Side-chain swaps in a minibinder against mycothiol acetyltransferase

The starting design is a 94-residue minibinder modelled against the N-acetyltransferase domain of mycothiol acetyltransferase from Catenulispora acidiphila. It lays its strands alongside those of the target and is held by backbone hydrogen bonds with side-chain packing between them. Every structure and every outcome described here is computed, and none is measured.

Target sequence: IRIATFRPGVDDEAWVEVNARAFAHHPEQGSMTVQDLRDRMAEPWFDPEGFFLAWRGAKLAGFHWTKVHDHSAYGDGPVGEVYVVGLDPAEQGHGLGRTLTEVGLRHLHDRGLGEVILYVEADNTPAVAVYTKLGFTRRSADVMYQL

Starting binder sequence: SERRYLRVFLDEDPASFTPEERREILRLARRLAGLPPDMKPKVVRPHDDVLVANYGSDSSLPRDGGRATITIAGRPVTVNASVIGEEDLPFRVN

Backbone model:
């Protein structure tokens, strides 16, 4: 497994394909298109140096996409986010998810961020347990209503 | 295809509220987000938890949108609400 950063215009389709497999049971996340990816790449916060890809040879095995929220959005300091972590289903159960998570957290820590957040479905008990062991605690709920 | 969502952050567990209390919170959230008080949005999924790894600094609640604190059953509940597009939905970790 080789970890590298995302290359805009080069890795786009590979990411879309692995994201679809990783989130096959979450169509709101897994149905993201190349255009959807490019729209997010155009946002001011996008930083390919904080977008990590795990390669097994030529095959994309997983990823961790980080995000930084600027000072004005979250009070006195910038806030980092574990934005998306995904694995090809064939790569699950071998510690790659933890490795990718730690790589992104180290990146955010090296940026001097005092706070890192993430969003996890409240009933995803296994995932909550993983992040709790990494030092995360619950601070709030995020409730969505469709208009 | 421009679906919109009312996004509501709460500093308390939504499961701890009665249905009447949830209606009160939703009424406040609609007001904070500038929506009509009679609009009836639909809950589309279980809520997400926001987890924080704090390295010695600030509050994790967003400052964007409307924010208010109300008292429900003798305890303060802080509500932050805004309207977002589908492109702004948070991704979730697994």
């Amino acid at each position: 497994i080789r970890i590298a950063t995302f290359r805009p215009g080069v890795d786009d389709e590979a990411w879309v394909e692995v994201n679809a497999r990783a989130f096959a049971h979450h169509p709101e996340q897994g149905s993201m298109t190349v255009q959807d990816l490019r729209d997010r790449m155009a946002e001011p916060w996008f930083d390919p140096e904080g977008f990590f890809l795990a390669w097994r040879g030529a095959k994309l095995a997983g990823f961790h996409w980080t995000k930084v929220h600027d000072h004005s959005a979250y009070g006195d300091g910038p806030v980092g986010e574990v934005y998306v972590v995904g694995l090809d289903p064939a790569e699950q159960g071998h510690g790659l998810g933890r490795t990718l998570t730690e790589v992104g957290l180290r990146h955010l820590h090296d940026r001097g961020l005092g706070e890192v957040i993430l969003y996890v479905e409240a009933d995803n008990t296994p995932a909550v347990a993983v992040y709790t062991k990494l030092g995360f605690t619950r601070r709030s709920a995020d409730v969505m209503y469709q208009l | 295809s421009e679906r919109r969502y009312l996004r509501v952050f709460l500093d308390e567990d939504p499961a701890s509220f009665t249905p009447e209390e949830r209606r009160e919170i939703l009424r406040l959230a609609r007001r904070l987000a500038g929506l009509p008080p009679d609009m009836k949005p639909k809950v589309v999924r279980p809520h997400d938890d926001v987890l924080v790894a704090n390295y010695g600094s600030d509050s994790s609640l967003p400052r964007d949108g409307g924010r208010a604190t109300i008292t429900i059953a003798g305890r303060p509940v802080t509500v932050n609400a805004s309207v977002i597009g589908e492109e702004d939905l948070p991704f979730r970790v697994n």

The binder's first strand, from Arg4 to Leu10, pairs with the target's C-terminal stretch, Ala141 to Leu147. Its third strand, from Asp48 to Ala53, runs between target segments 116–120 and 137–142. Its tail places Phe91 against the target's Gln29 and Met32, and Val93 against Leu118, Val120 and Tyr131.

All swaps are in the binder, and each mutant is compared with the parent sequence, meaning the best design up to that point. Residues numbered above 94 belong to the target, and lower numbers belong to the binder unless marked otherwise.

Ala53Leu gives a better predicted binder. At the end of the third strand, alanine makes a backbone hydrogen bond with Val116 and touches Phe136. Leucine keeps both and also reaches Leu105 and Gly135, so the gain probably comes from filling a hydrophobic patch that a methyl group leaves partly uncovered. This mutant becomes the parent sequence.

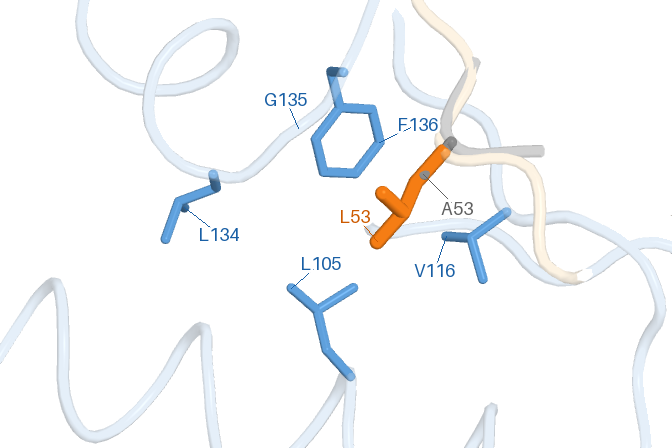
Ala53Leu beside target Leu105, Val116 and Phe136, with the old side chain in gray, the new one in orange and target residues in blue. Only one of the repeated predictions is pictured each time, with dashes for its possible hydrogen bonds; the text goes by what most predictions agree on, which may be fewer bonds.

The mutant carrying Arg45Tyr and Ser60Val is a poorer predicted binder. Arg45 only grazes Met144 in the second strand, and tyrosine finds no lasting contact. Valine at loop position 60 stays as loosely placed as serine. Farther away, Arg92 loses its salt bridges to the target's Glu28 and Glu121, although Asn94 gains hydrogen bonds. The weak local contacts do not explain the decline, and both swaps are dropped.

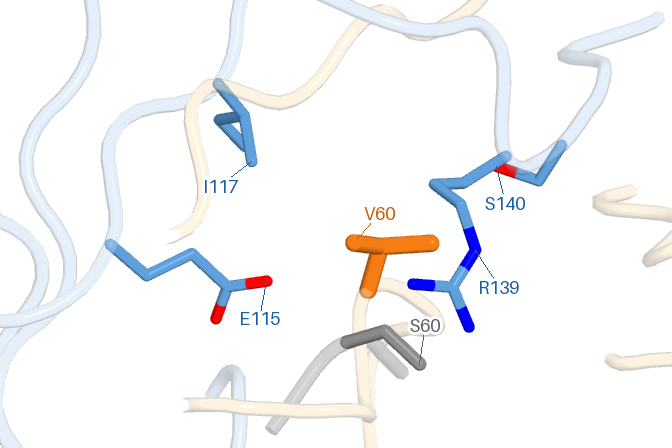
Ser60Val with target Glu115, Ile117, Arg139 and Ser140.

Glu12Ala with Leu61Phe makes a better predicted binder. Both positions lie in loops at the edge of the interface. Residue 12 only brushes Ala141 before and after, and residue 61 likewise stays in light contact with the target's Tyr74 and Ser140. Val50 gains packing against Ala141, but the contacts offer no clear cause for the improvement. Both swaps join the parent sequence.

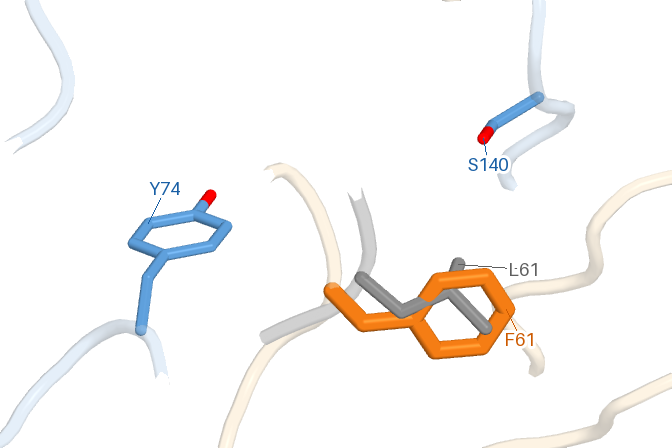
Leu61Phe with target Tyr74 and Ser140.

Combining Arg45Ile and Leu53Phe yields a much poorer predicted binder. Ile45 gains packing and a backbone hydrogen bond with Met144, while its neighbours shift: Val43 leaves Tyr145 for Gln146, and Val44 loses its packing on Gln146. Phe53 touches the same residues as leucine. The rigid ring may fit that patch less well, or the displaced second strand may be responsible. The parent sequence is unchanged.

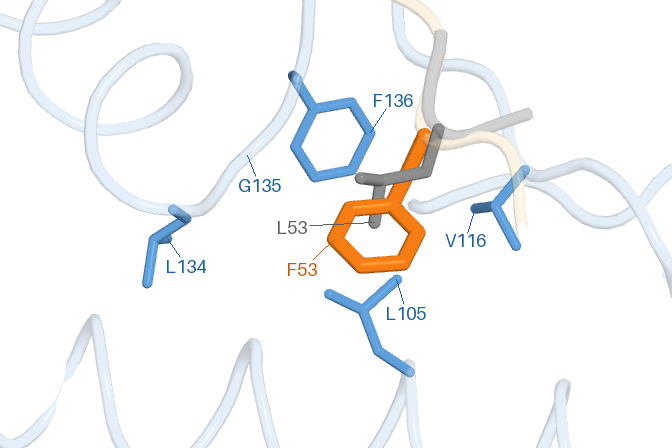
Leu53Phe with target Leu105, Val116, Gly135 and Phe136.

The triple mutant Leu26Ala, Leu35Met and Tyr55Ile is a far poorer predicted binder. Leu26, in the binder's first helix, packs against Tyr145, which alanine can hardly reach, and Val43 also loses contact with that ring. Met35 rests on Leu147 as leucine does. Ile55 keeps the loop's contacts with His109 and Gly114 and extends them to Leu113, Glu115 and Val116. Loss of hydrophobic cover around Tyr145 is a plausible cause, though the swaps are not tested separately. None is kept.

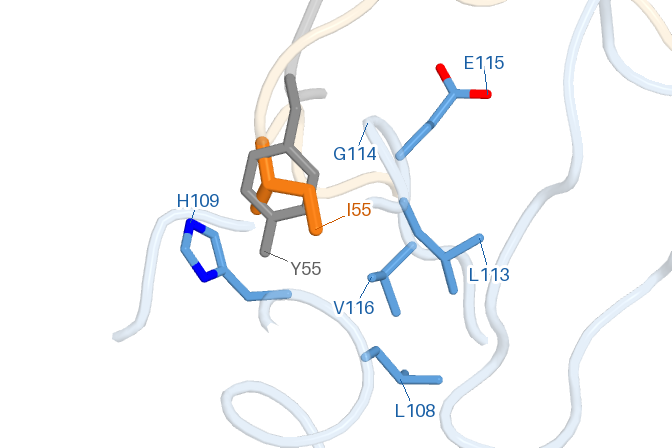
Tyr55Ile with target His109, Leu113, Gly114, Glu115 and Val116.

Asp48Ile, Tyr55Lys and Ser60Phe together produce a better predicted binder. Ile48 keeps the backbone hydrogen bond with Asp142, removes a negative charge beside it, and packs on Tyr119 and Asp142 in place of Val120. Lys55 leaves His109 and Gly114 to lie against Arg139, despite their like charges. Ser60 offers only a backbone hydrogen bond to Glu115, whereas phenylalanine spreads across the target's Tyr74, Ile117, Tyr119 and Arg139. Such a surface should suit an aromatic ring, but the gain belongs to the group, and all three swaps are carried forward.

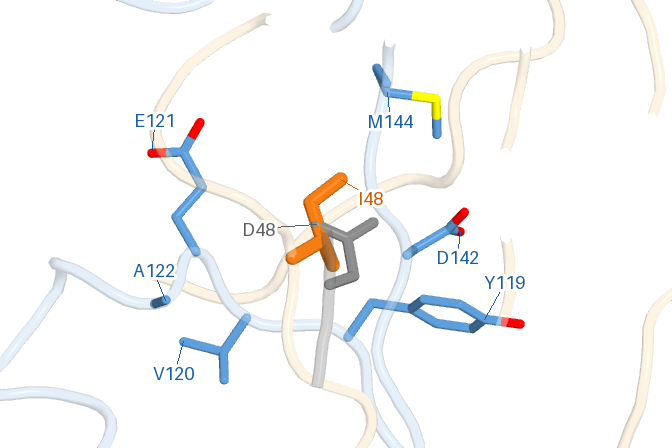
Asp48Ile with target Tyr119, Val120, Asp142 and Met144.

With Leu10Tyr and Ile48Ala, the design becomes a much poorer predicted binder. Tyr10 keeps the first strand's backbone hydrogen bond with Ala141 and adds packing on Ala141 and Val143, while Pro14 loses its contact with Val143. Ala48 retains its backbone bond but gives up all of isoleucine's packing. A gap at 48 or crowding at 10 could account for the result, and neither swap is retained.

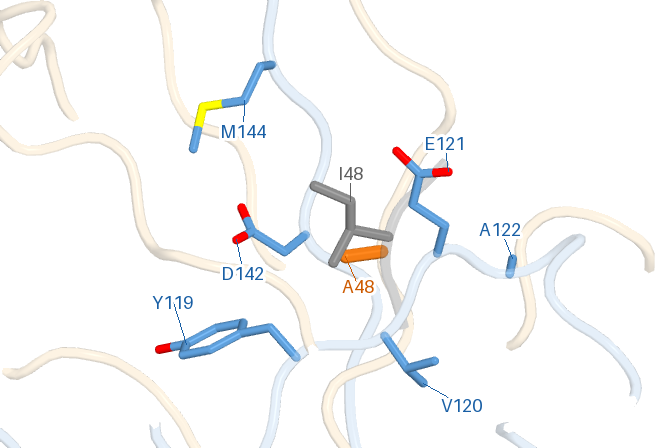
Ile48Ala with target Tyr119, Val120, Glu121 and Asp142.

His47Gln with Leu51Phe gives a comparable predicted binder. Gln47, just before the third strand, preserves histidine's backbone bond and packing with Ala122 and trades Val143 for Ala141. Phe51 keeps leucine's place among Leu118, Val120, Phe136, Thr137 and Arg138, and also reaches Val128. This largely hydrophobic site appears to have room for a ring, but the pair brings no advantage and the parent sequence stays.

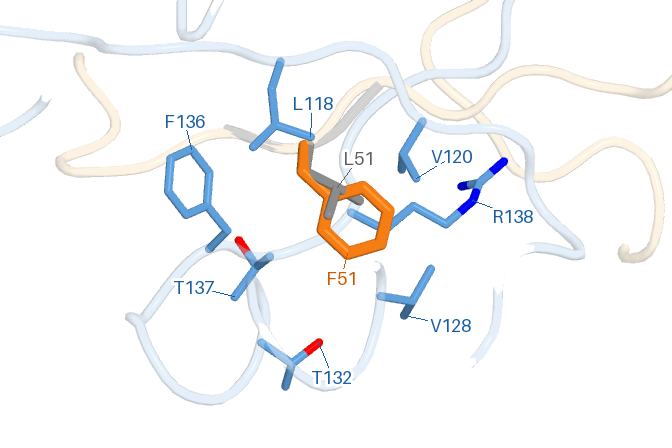
Leu51Phe with target Leu118, Val120, Val128 and Phe136.

A far poorer predicted binder results from Leu6Gln and Leu10Gly. In the parent sequence, Leu6 packs on and hydrogen-bonds with Tyr145, and Leu10 makes a backbone bond with Ala141. The mutant cannot be placed reliably on the target, so its contacts are unknown. A polar side chain at a hydrophobic position, together with a flexible glycine, may destabilize the first strand. Both swaps are discarded.

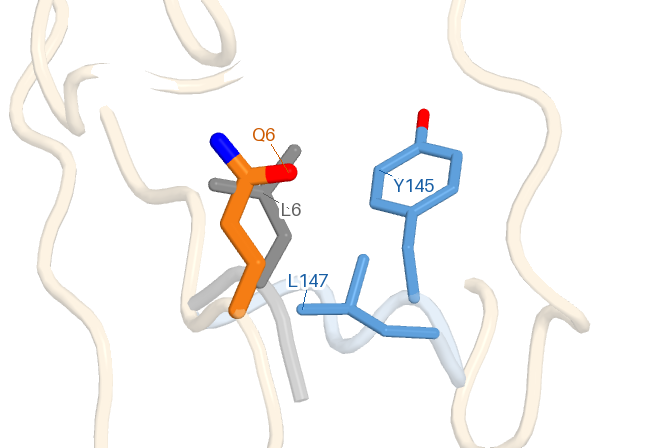
Leu6Gln, with the mutant laid onto the earlier design's pose, beside target Tyr145 and Leu147.

Arg92Tyr and Val93Tyr, both in the tail, make a poorer predicted binder. Arg92 forms salt bridges with the target's Glu28 and Glu121, which neutral tyrosine cannot replace, though it stays on Tyr119 and hydrogen-bonds to Asp142. Tyr93 loses valine's hydrophobic seat at Leu118, Val120 and Tyr131, as well as the backbone bond with Tyr119. The tail seems to prefer a positive charge followed by a compact side chain, and it keeps its original residues.

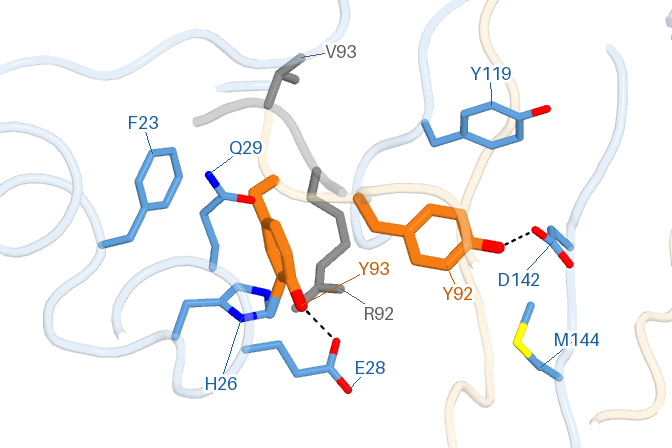
Arg92Tyr and Val93Tyr with target Phe23, Glu28, Gln29, Tyr119 and Asp142.

The Asp49Ser and Phe60Trp mutant is a much poorer predicted binder. Ser49 maintains the backbone bond with Val120 and touches Arg138, but lacks the charge for aspartate's salt bridge to it. Trp60 remains on the target's Tyr74 and Ile117 and gains a backbone bond to Ser140, while losing Tyr119 and Arg139. Val44 also comes away from Met144. The missing salt bridge and the altered ring fit may both contribute, and the mutant is set aside.

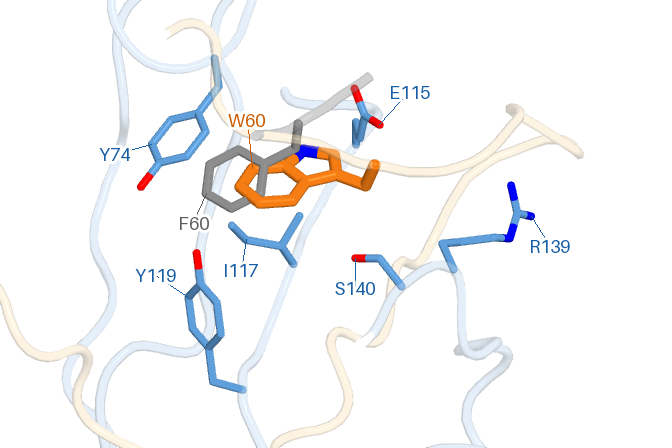
Phe60Trp with target Tyr74, Ile117, Tyr119, Arg139 and Ser140.

Introducing Leu51Met and Phe60Met leads to a poorer predicted binder. Met51 fills much the same site as leucine, exchanging Arg138 for Tyr131. Met60 keeps most of phenylalanine's partners but loses Tyr119, and Val44 again leaves Met144. Flexible methionines may pack less firmly than the branched and aromatic side chains they replace. The parent sequence keeps Leu51 and Phe60.

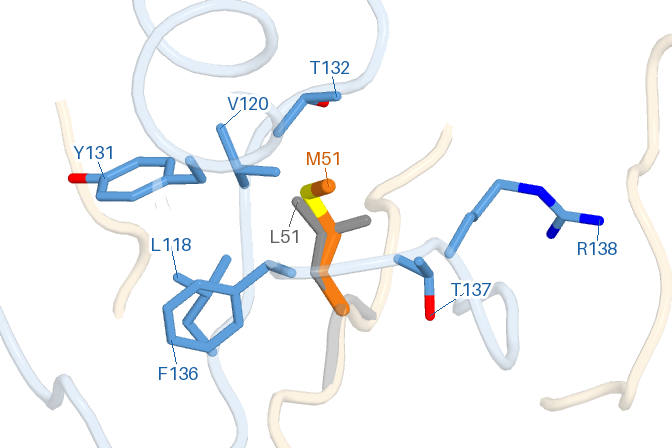
Leu51Met with target Leu118, Val120, Tyr131 and Phe136.

Asp49Val with Leu53Ala is a far poorer predicted binder. Val49 keeps the backbone bond with Val120 and packs against Arg138 without pairing with its charge. Ala53 withdraws from Leu105 and Gly135, reversing a swap that helps on its own. Weakening both a charged and a hydrophobic anchor of the third strand probably explains the large drop. Neither swap is adopted.

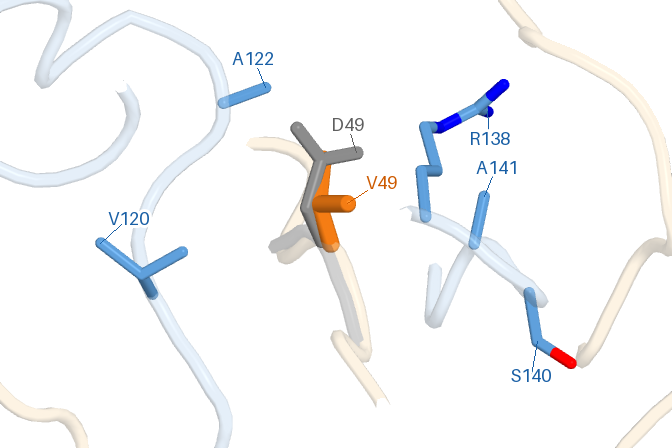
Asp49Val with target Val120, Ala122 and Arg138.

Asp49Tyr and Leu51Glu give a poorer predicted binder. Tyr49 moves to Ala122 and Val143, while Glu51 takes over aspartate's former backbone bond with Val120 and salt bridge with Arg138. The strand thus appears to slip by two residues, which restores the charge pair but takes position 51 out of the hydrophobic site at Leu118 and Phe136. The parent sequence stands.

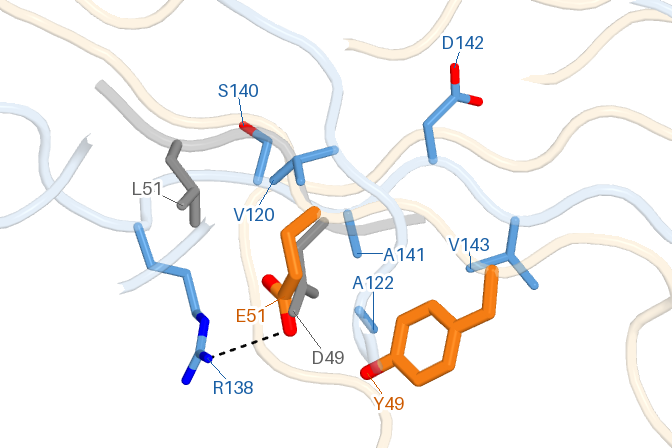
Asp49Tyr and Leu51Glu, with the old binder laid onto the new pose, beside target Val120, Ala122, Arg138 and Val143.

A poorer predicted binder comes from Phe9Trp and Pro46Arg. In the first strand, Trp9 adds a hydrogen bond to Ser140 but loses phenylalanine's packing on Asp142. Pro46 rests on Glu121 and Asp123, whereas arginine forms salt bridges with the target's Glu28 and Glu121 and takes a backbone bond with Met144 that Val44 loses. Rearrangement of the second strand may outweigh the new charge pairs, and the swaps are not kept.

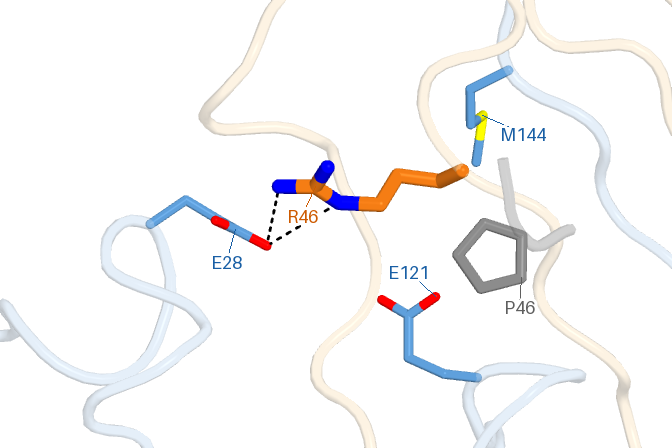
Pro46Arg, with the old binder laid onto the new pose, beside target Glu28, Glu121 and Met144.

Ile48Asp with Asn54Gly makes a better predicted binder. Asp48 returns to packing on Val120 and keeps the backbone bond with Asp142, even though the two negative charges are close again. Asn54 contacts Gly114, while glycine instead makes a backbone hydrogen bond to Arg139, perhaps because it lets the loop turn more freely. Arg45 also gains a salt bridge to the target's Glu28. The swaps cannot be credited separately, but the result suggests that isoleucine at 48 is not essential. Both are carried forward.

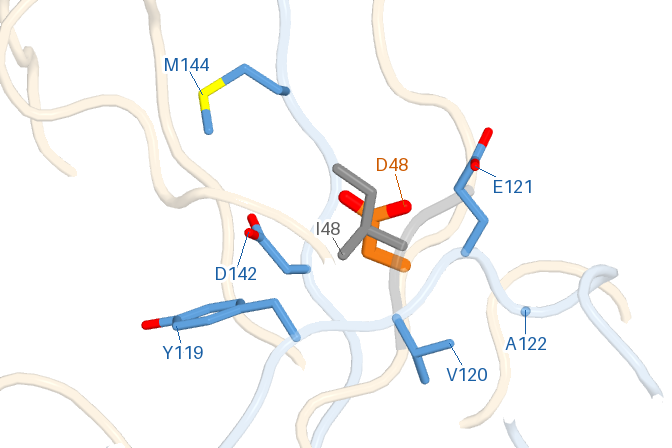
Ile48Asp with target Tyr119, Val120, Asp142 and Met144.

This mutant is the best design overall and a far better predicted binder than the start, with a confidently modelled interface. Its net changes are Glu12Ala, Ala53Leu, Asn54Gly, Tyr55Lys, Ser60Phe and Leu61Phe.

Final binder sequence: SERRYLRVFLDADPASFTPEERREILRLARRLAGLPPDMKPKVVRPHDDVLVLGKGSDSFFPRDGGRATITIAGRPVTVNASVIGEEDLPFRVN

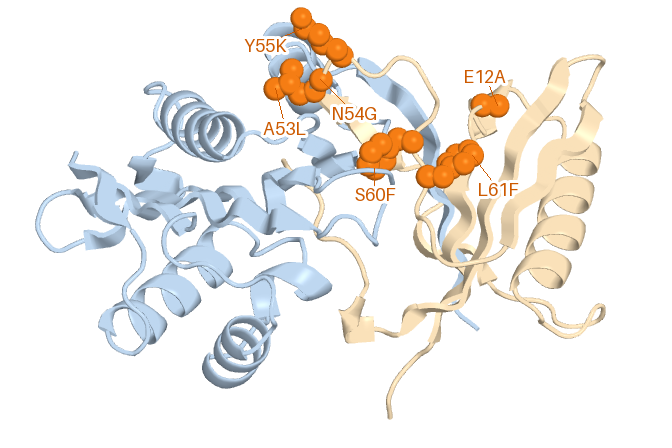
The whole final complex, with the target in pale blue, the binder in pale orange and side chains that differ from the start as orange spheres.

Against this target, the predictions favor a binder whose first and third strands keep their backbone pairing, with side chains matched to the surfaces between the bonds. The clearest preference, and the only one tested alone, is leucine over alanine at 53, against Leu105 and Phe136. Evidence from combined swaps favors a negative charge at 49 facing Arg138, leucine or phenylalanine at 51, and phenylalanine at 60 against the target's Tyr74 and Ile117. It also favors Leu6 and Leu26 on Tyr145, Arg92 near the target's Glu28, and a compact hydrophobic residue at 93. Position 48 accepts aspartate or isoleucine, and glycine at 54 accompanies a loop whose backbone bonds to Arg139.

The predictions disfavor mutants that remove the charge at 49, put polar residues or glycine in place of the first strand's leucines, shrink residues 26, 48 or 53 to alanine, or place tyrosines at 92 and 93. Added contacts are not enough in themselves, since several mutants that gain packing or salt bridges while their strands shift are poorer predicted binders.